Mutational analysis of a nanobody against a Phenylobacterium glycosyltransferase

The target, from a glycosyltransferase family 2 protein of Phenylobacterium sp., has the sequence: MAKSTPDISVVVPVFDEEGAAPDLAREIAAAFAGRDYEMIFVDDKSRDDTRAVLTALKAEIPQLRVLGHTKNSGQS

The starting nanobody, numbered sequentially along its chain, has the sequence: QVQLQESGGGLVQPGGSLRLSCAASGSILTPDDLGWYRQDPGKGRELVALIDSDGSLEYAGSVKGRFTISRDNAKNTVYLEMSSLKPEDTAVYYCNAQLDLRGLVVIIFWGQGTQVTVSS

Here is the predicted structure of the unmutated complex.
């Protein structure tokens, strides 16, 4: 069976929000508890630990996805 | 709390017409953007038509001139008038509503889908 898109997608652009982003992710998870939802944090090339802390949070929040462009000028 | 309910799908012959409706309920917020997407088996969802709060319209090239989107803000309802239907229009049609919270968070709601089948 083909997987369907969730009923609700919450899209959150973030930049240099390593402290605030995990708290927001947990608030969204609480707000949409029981609903068929996903939350998508779009990391806009953060310089701090924003992407890392959100990626770690995926173990706690299965609806969490992290997308973004990783700027790695020396690697591809 | 927003819930989207589509209606108006069905089986129609080529050249026929259908009107899809989608009512948004369960919220006092009026969506910024309302639209219709469709999905063929084995493909992702593609935009069919979009109408924003200003009344600006966007159509996929394949439906332009045959489909008309409109919205009734008093009823929080979006419509898709489909004419000159072709077998290629066969798909599940999904209602879509978007709330943009001051550029900080976008909340996207999807309906359950309504089947449109264009066949002899």
């Amino acid at each position: 069976m083909a997987k369907s898109t969730p009923d609700i997608s919450v899209v959150v652009p973030v930049f240099d929000e390593e402290g605030a982003a995990p708290d927001l992710a947990r608030e969204i998870a609480a707000a949409f508890a029981g609903r068929d939802y996903e939350m998508i944090f779009v990391d806009d090339k953060s310089r701090d630990d924003t992407r890392a802390v959100l990626t770690a949070l995926k173990a706690e929040i299965p609806q969490l996805r992290v997308l973004g462009h990783t700027k790695n000028s020396g690697q591809s | 709390q927003v819930q989207l309910q589509e209606s108006g799908g069905g089986l129609v012959q080529p050249g026929g017409s259908l009107r899809l409706s989608c009512a948004a309920s369960g919220s006092i917020l009026t969506p910024d953007d309302l639209g219709w997407y469709r999905q063929d088996p084995g493909k992702g969802r593609e935009l069919v038509a979009l109408i924003d709060s200003d009344g600006s319209l966007e159509y996929a090239g394949s439906v332009k001139g045959r489909f008309t989107i409109s919205r009734d803000n008093a009823k929080n309802t979006v419509y898709l008038e489909m004419s000159s239907l072709k077998p290629e229009d066969t798909a599940v049609y999904y209602c879509n509503a978007q709330l943009d919270l001051r550029g900080l968070v976008v909340i996207i709601f999807w309906g359950q889908g309504t089947q449109v089948t264009v066949s002899s």

The site comprises a target strand running from Ile8 to Val14, helical residues including Leu24, Glu27 and Ile28, and neighbouring loops. The nanobody's CDR3 lies along this strand, with binder Val106, Ile108 and framework Trp110 forming backbone hydrogen bonds to target Val11, Ser9 and Asp7, respectively. All structures and binding outcomes are computational estimates, and none has been measured. Each design is made from and compared with the best so far, termed the reference, and mutations always refer to the binder.

The first design combines Leu104Tyr, Val105Ser, Ile107Glu and Ile108Asn in CDR3 and is predicted to be severely damaging. No reliable pose is obtained. Polar side chains replace those resting against target Val12, Val10, Phe32 and Ser9, which plausibly deprives the loop of its hydrophobic support. The starting nanobody remains the reference.

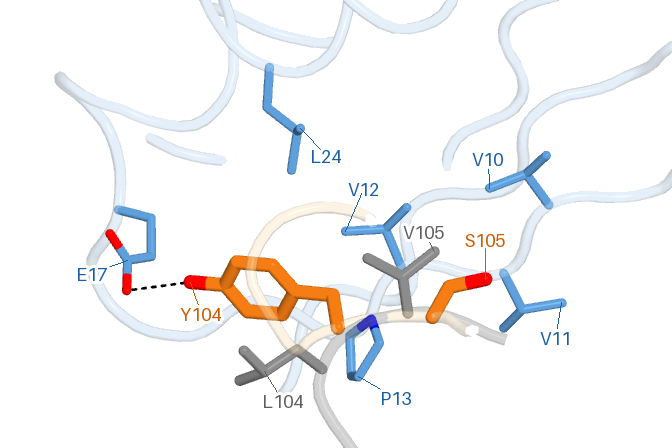
Leu104Tyr and Val105Ser near target Val12, Pro13 and Glu17, with old side chains gray, new ones orange and target residues blue. Each close-up shows one of several predicted models, with close polar atoms joined by dashes; only those that persist from model to model count as bonds in the text.

Val106Arg alone is predicted to be advantageous and becomes the reference. The backbone hydrogen bond to target Val11 persists, and binder Gln1 now lies against target Arg35. The arginine gains no contact of its own, so the source of the benefit is unclear.

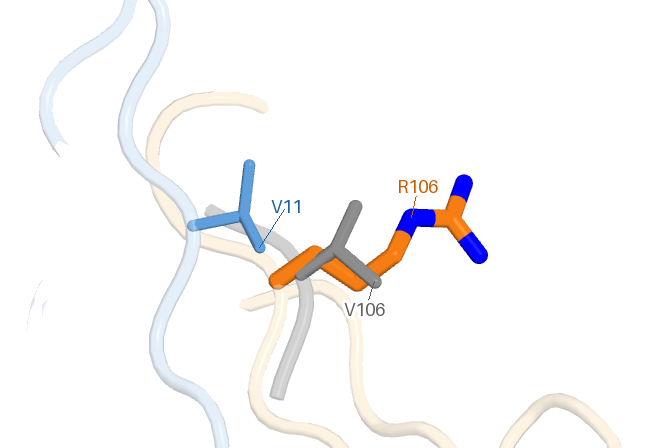
Val106Arg beside target Val11.

Leu104Ser, Arg106Asp and Phe109Leu together are predicted to be damaging and are discarded. The mutated CDR3 positions keep their contacts, but binder Ile107 leaves target Phe32, and a hydrogen bond from the Val2 backbone replaces Gln1 at target Arg35. Either the reduced packing or the charge reversal at 106 could contribute.

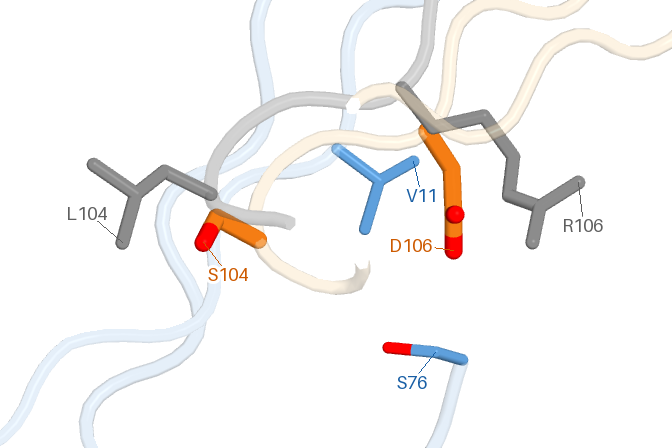
Arg106Asp and Leu104Ser with target Val11 and Ser76.

Ile107Val is predicted to be tolerated, leaving the reference unchanged. Isoleucine packs against target Val10 and Phe32, whereas valine, one carbon smaller, only grazes them. Close packing by that extra carbon appears dispensable.

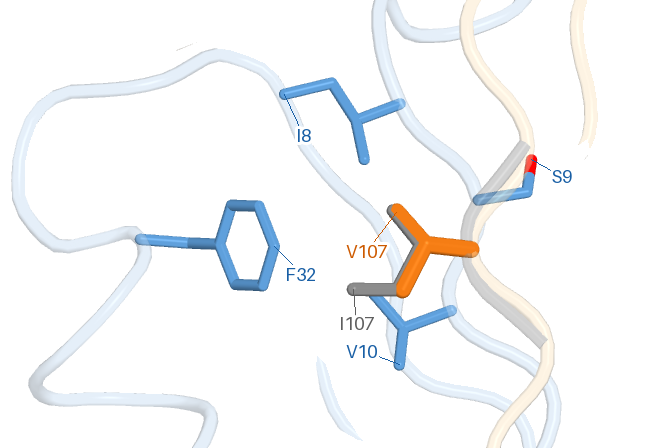
Ile107Val among target Ile8, Ser9, Val10 and Phe32.

For Thr30Ser in CDR1, Ser56Thr and Glu58Arg in CDR2, and Arg106Ala, the predicted effect is damaging, and none is retained. The first three positions have no steady target contact before or after, and alanine preserves the backbone bond to target Val11. The contacts do not explain the decline.

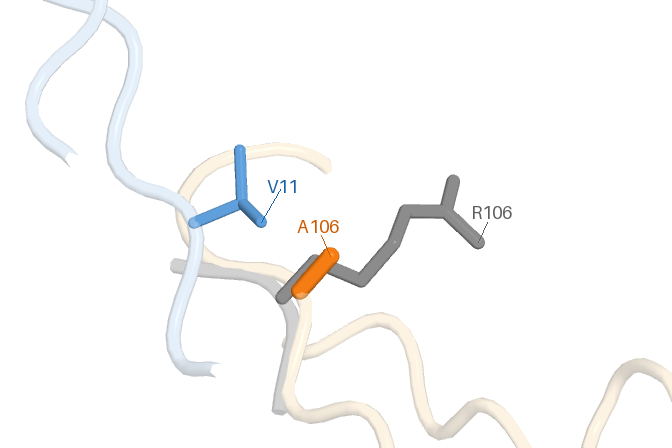
Arg106Ala beside target Val11.

The combination of Asp52Thr, Leu104Arg, Arg106His and Ile107Val is predicted to be advantageous and becomes the reference. Where leucine only brushed the target strand, Arg104 forms a salt bridge with target Glu17. His106 maintains the backbone pairing, Val107 packs against target Val10 but not Phe32, and CDR2 position 52 stays out of contact. The new charge pair is a plausible cause, although it is not isolated.

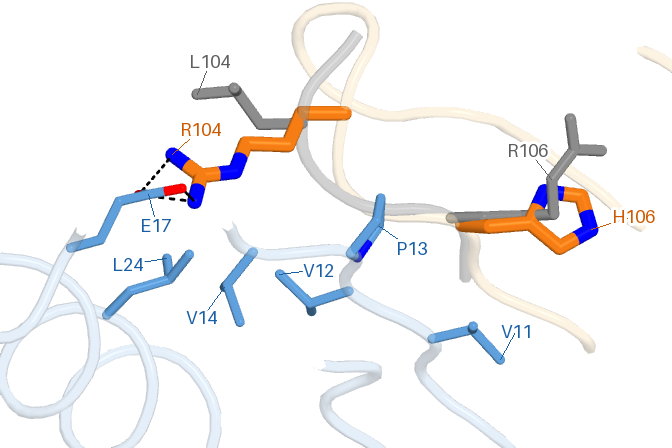
Leu104Arg and Arg106His near target Val11 to Val14, Glu17 and Leu24.

Ser56Thr, Val105Ile and Phe109Leu also give a design predicted to be advantageous, and all three are carried forward. Ile105 covers target Val12 as valine did, while Leu109 keeps target Ile8 but gives up Phe32. Thr56 has no steady contact, and binder Trp110 loses packing against target Asp7. The larger side chain at 105 may fill its hydrophobic site better, but no added contact confirms this.

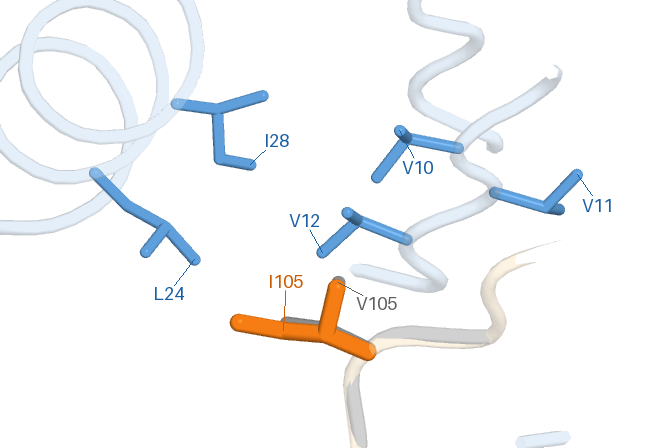
Val105Ile among target Val10, Val11, Val12, Leu24 and Ile28.

Introducing Arg104Thr, Ile108Thr and Leu109Ile is predicted to be damaging, so the reference stands. Thr104 loses the salt bridge to target Glu17, and Thr108 keeps the backbone bond to target Ser9 without the packing. Ile109 still meets target Ile8. New contacts from binder Gln3 to target Arg35 and binder Val107 to target Val10 apparently fail to compensate.

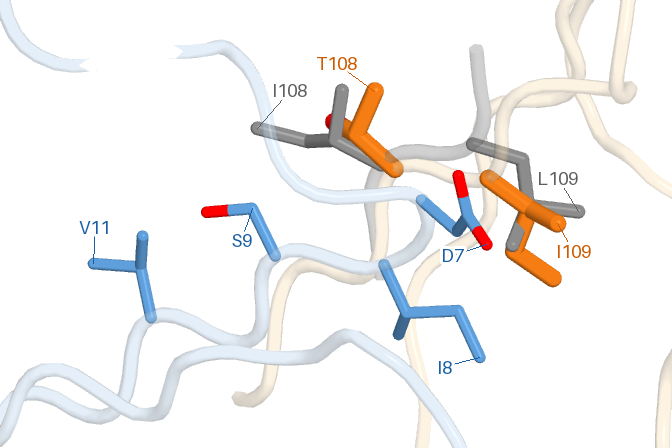
Ile108Thr and Leu109Ile near target Asp7, Ile8, Ser9 and Val11.

The single mutation Arg104Lys is predicted to be tolerated, and arginine is kept. Lysine preserves the salt bridge with target Glu17 and adds packing against Val12, while binder Trp110 regains its packing on target Asp7. This suggests that a positive charge on a long side chain matters more than the guanidinium group itself.

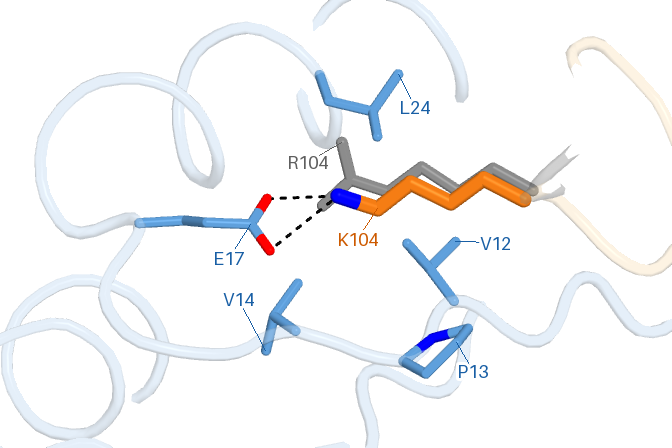
Arg104Lys near target Val12, Pro13, Val14, Glu17 and Leu24.

With Val107Arg, Ile108Val and Leu109Met, the predicted effect is severely damaging, and the design is dropped. It cannot be placed on the target with confidence. Two of the mutations are conservative, so suspicion falls on Arg107, which brings a long, charged side chain to a position near the hydrophobic target residues Ile8 and Phe32.

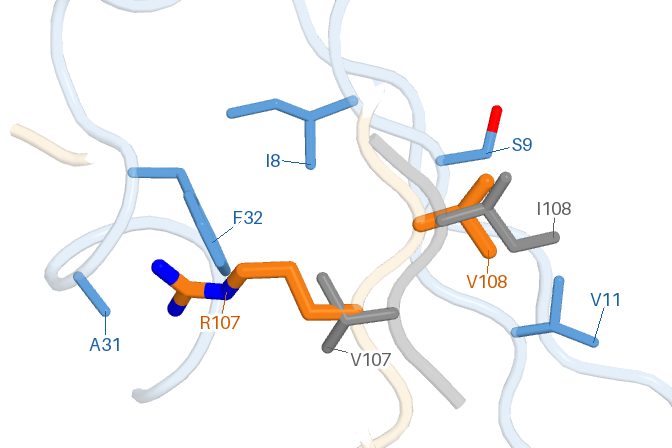
Ile108Val and Val107Arg, laid onto the reference pose, near target Ile8, Ser9, Val11, Ala31 and Phe32.

Arg104Met, His106Gly, Ile108Val and Leu109Val are jointly predicted to be highly damaging and are not kept. The backbone bonds to target Val11 and Ser9 survive, as does packing against Ile8, and binder Val107 gains target Val10. However, neutral methionine forfeits the salt bridge, and Val108 no longer packs against target Ser9. Glycine may also make the paired strand too flexible.

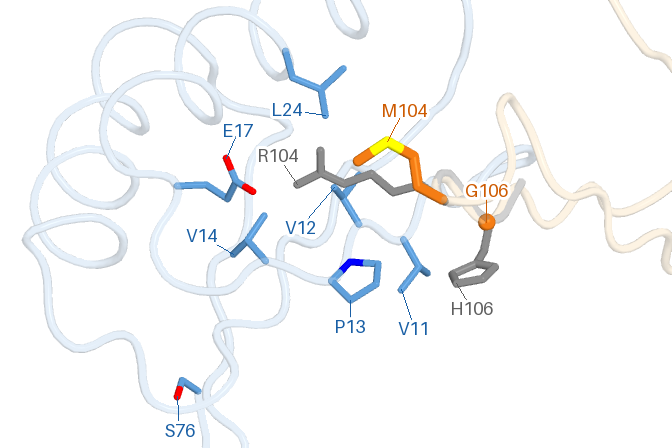
Arg104Met and His106Gly near target Val11 to Val14, Glu17, Leu24 and Ser76.

A design carrying Arg104Gln, His106Leu and Val107Trp is predicted to be severely damaging and is set aside. No dependable binding mode emerges. Glutamine lacks the charge that pairs with target Glu17, and tryptophan may be too bulky for a position that accommodates valine or isoleucine.

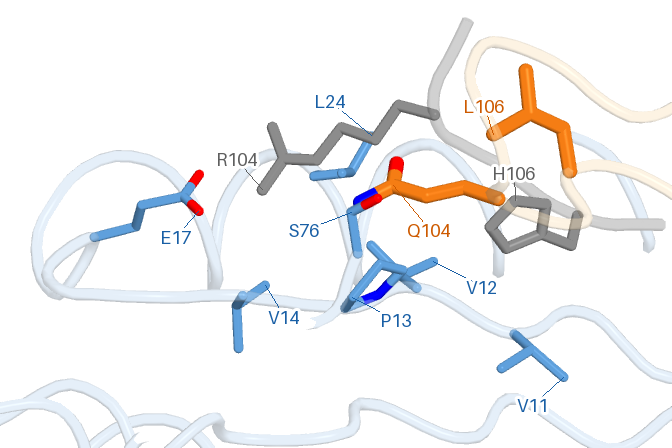
His106Leu and Arg104Gln, laid onto the reference pose, near target Val11 to Val14, Glu17, Leu24 and Ser76.

The set Arg104Glu, Ile105Met and Ile108Phe is predicted to be highly damaging and is rejected. Met105 trades target Val12 for Val10, Leu24 and Ile28, Phe108 adds target Val11, and binder Val107 and Trp110 also gain packing. Against this, the salt bridge disappears, as does a hydrogen bond from binder Gln112 to target Asp7. Placing a negative charge near target Glu17 may outweigh the added hydrophobic contact.

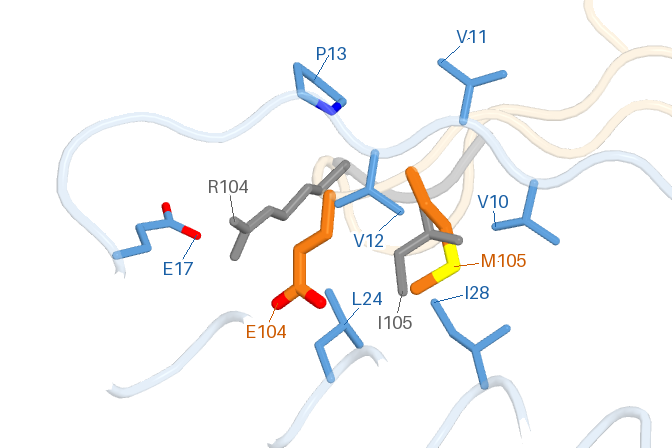
Ile105Met and Arg104Glu near target Val10 to Pro13, Glu17, Leu24 and Ile28.

Thr30Ile, Asp100Val and Ile108Thr together are predicted to be advantageous and form the new reference. Neither CDR1 position 30 nor CDR3 position 100 contacts the target steadily, and Thr108 retains only the backbone bond to target Ser9. Elsewhere, binder His106 gains packing against target Pro13, and binder Val107 against target Val10. The loop may be better seated, though no single mutation can be credited. The presence of Thr108 here also points to the lost salt bridge as the likelier problem in the Arg104Thr design.

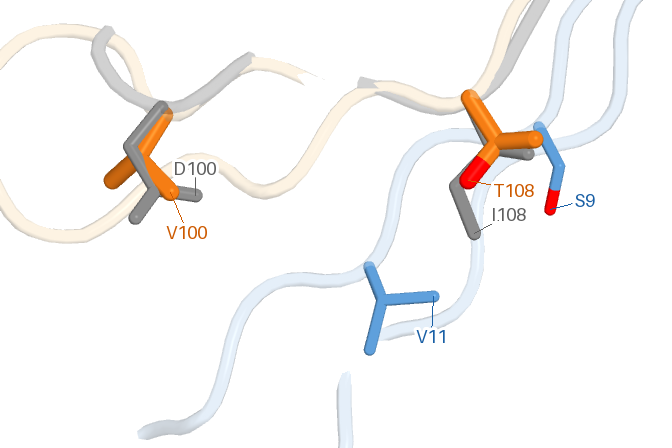
Ile108Thr and Asp100Val with target Ser9 and Val11.

Combining Arg104Leu, Ile105Val, Val107Phe and Thr108Ser is predicted to be severely damaging, and the reference is retained. The pose becomes uncertain. In the reference, Arg104 engages both target Glu17 and the Pro13 backbone, which a leucine side chain cannot do. Phenylalanine at 107 may additionally crowd target Val10.

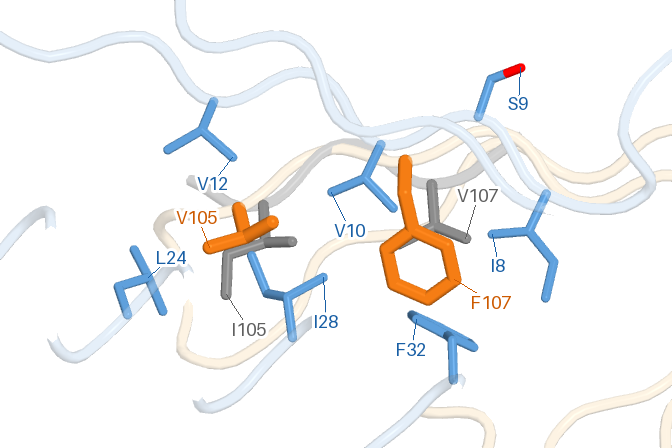
Ile105Val and Val107Phe near target Ile8, Ser9, Val10, Val12, Leu24, Ile28 and Phe32.

On its own, Ile105Thr is predicted to be damaging and is not adopted. Isoleucine packs against target Val12 and Leu24, whereas threonine makes only glancing contact with the strand, and binder His106 loses target Pro13. A smaller, polar side chain seems to fill this hydrophobic patch poorly.

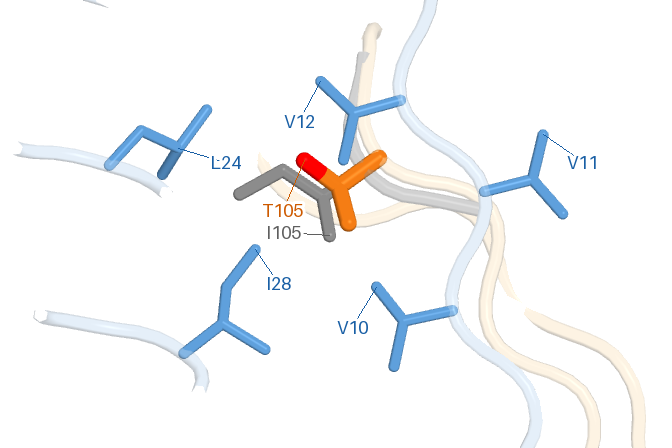
Ile105Thr among target Val10, Val11, Val12, Leu24 and Ile28.

At the same position, Ile105Arg is predicted to be severely damaging, so isoleucine stays. This one mutation is enough to prevent a confident placement, probably because a large, charged group cannot be buried against target Val12 and Leu24.

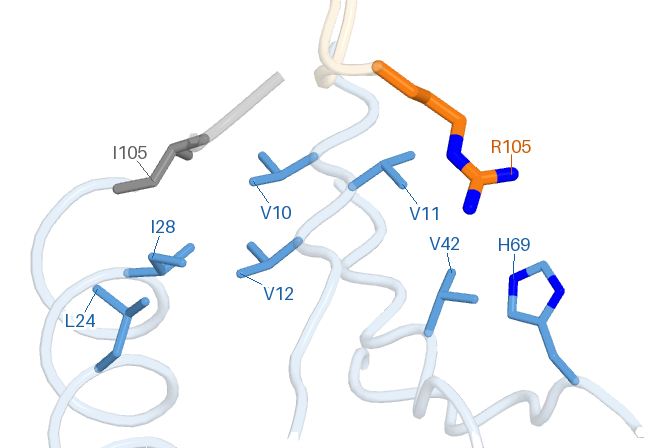
Ile105Arg, laid onto the reference pose, near target Val10, Val12, Leu24, Ile28, Val42 and His69.

For Arg104His, Ile105Asp and Leu109Phe, the predicted effect is severely damaging, and the reference holds. Again no reliable pose results. Histidine is shorter than arginine and mostly uncharged, a poor partner for target Glu17, while aspartate brings charge to the hydrophobic patch. Phe109 is a less likely cause, having packed against target Ile8 in earlier references.

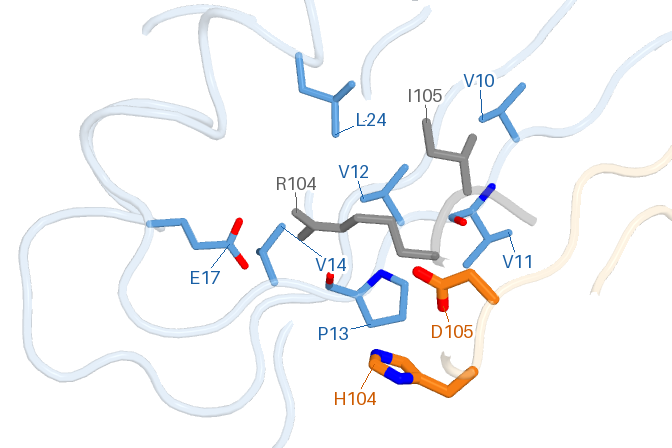
Arg104His and Ile105Asp near target Val10 to Val14, Glu17 and Leu24.

The best design overall carries Thr30Ile, Asp52Thr, Ser56Thr, Asp100Val, Leu104Arg, Val105Ile, Val106His, Ile107Val, Ile108Thr and Phe109Leu. It is predicted to be strongly advantageous relative to the starting nanobody, with a confidently modelled interface, and has the sequence: QVQLQESGGGLVQPGGSLRLSCAASGSILIPDDLGWYRQDPGKGRELVALITSDGTLEYAGSVKGRFTISRDNAKNTVYLEMSSLKPEDTAVYYCNAQLVLRGRIHVTLWGQGTQVTVSS

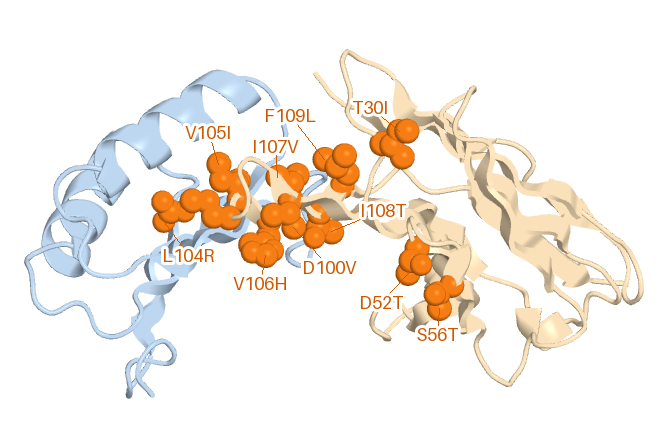
The final complex, with the target pale blue, the binder pale orange and side chains differing from the start as orange spheres.

The predictions favor a binder that pairs with the target strand, through backbone bonds from positions 106, 108 and 110 to target Val11, Ser9 and Asp7. The intervening side chains supply the hydrophobic contact: isoleucine at 105 against target Val12 and Leu24, valine or isoleucine at 107 against Val10, and leucine at 109 against Ile8. Position 104 favors arginine or lysine to reach target Glu17. Positions 106 and 108 accept polar residues, with His106 also packing against target Val11 and Pro13. Around this core, binder Arg102 forms a salt bridge with target Glu27, Arg45 and Trp110 rest against target Thr5, and the Val2 backbone bonds to target Arg35, although these binder positions are untested by mutation. The predictions disfavor polar or charged residues at 105 and, on the less direct evidence of combined mutations, charged or aromatic residues at 107 and loss of the positive charge at 104.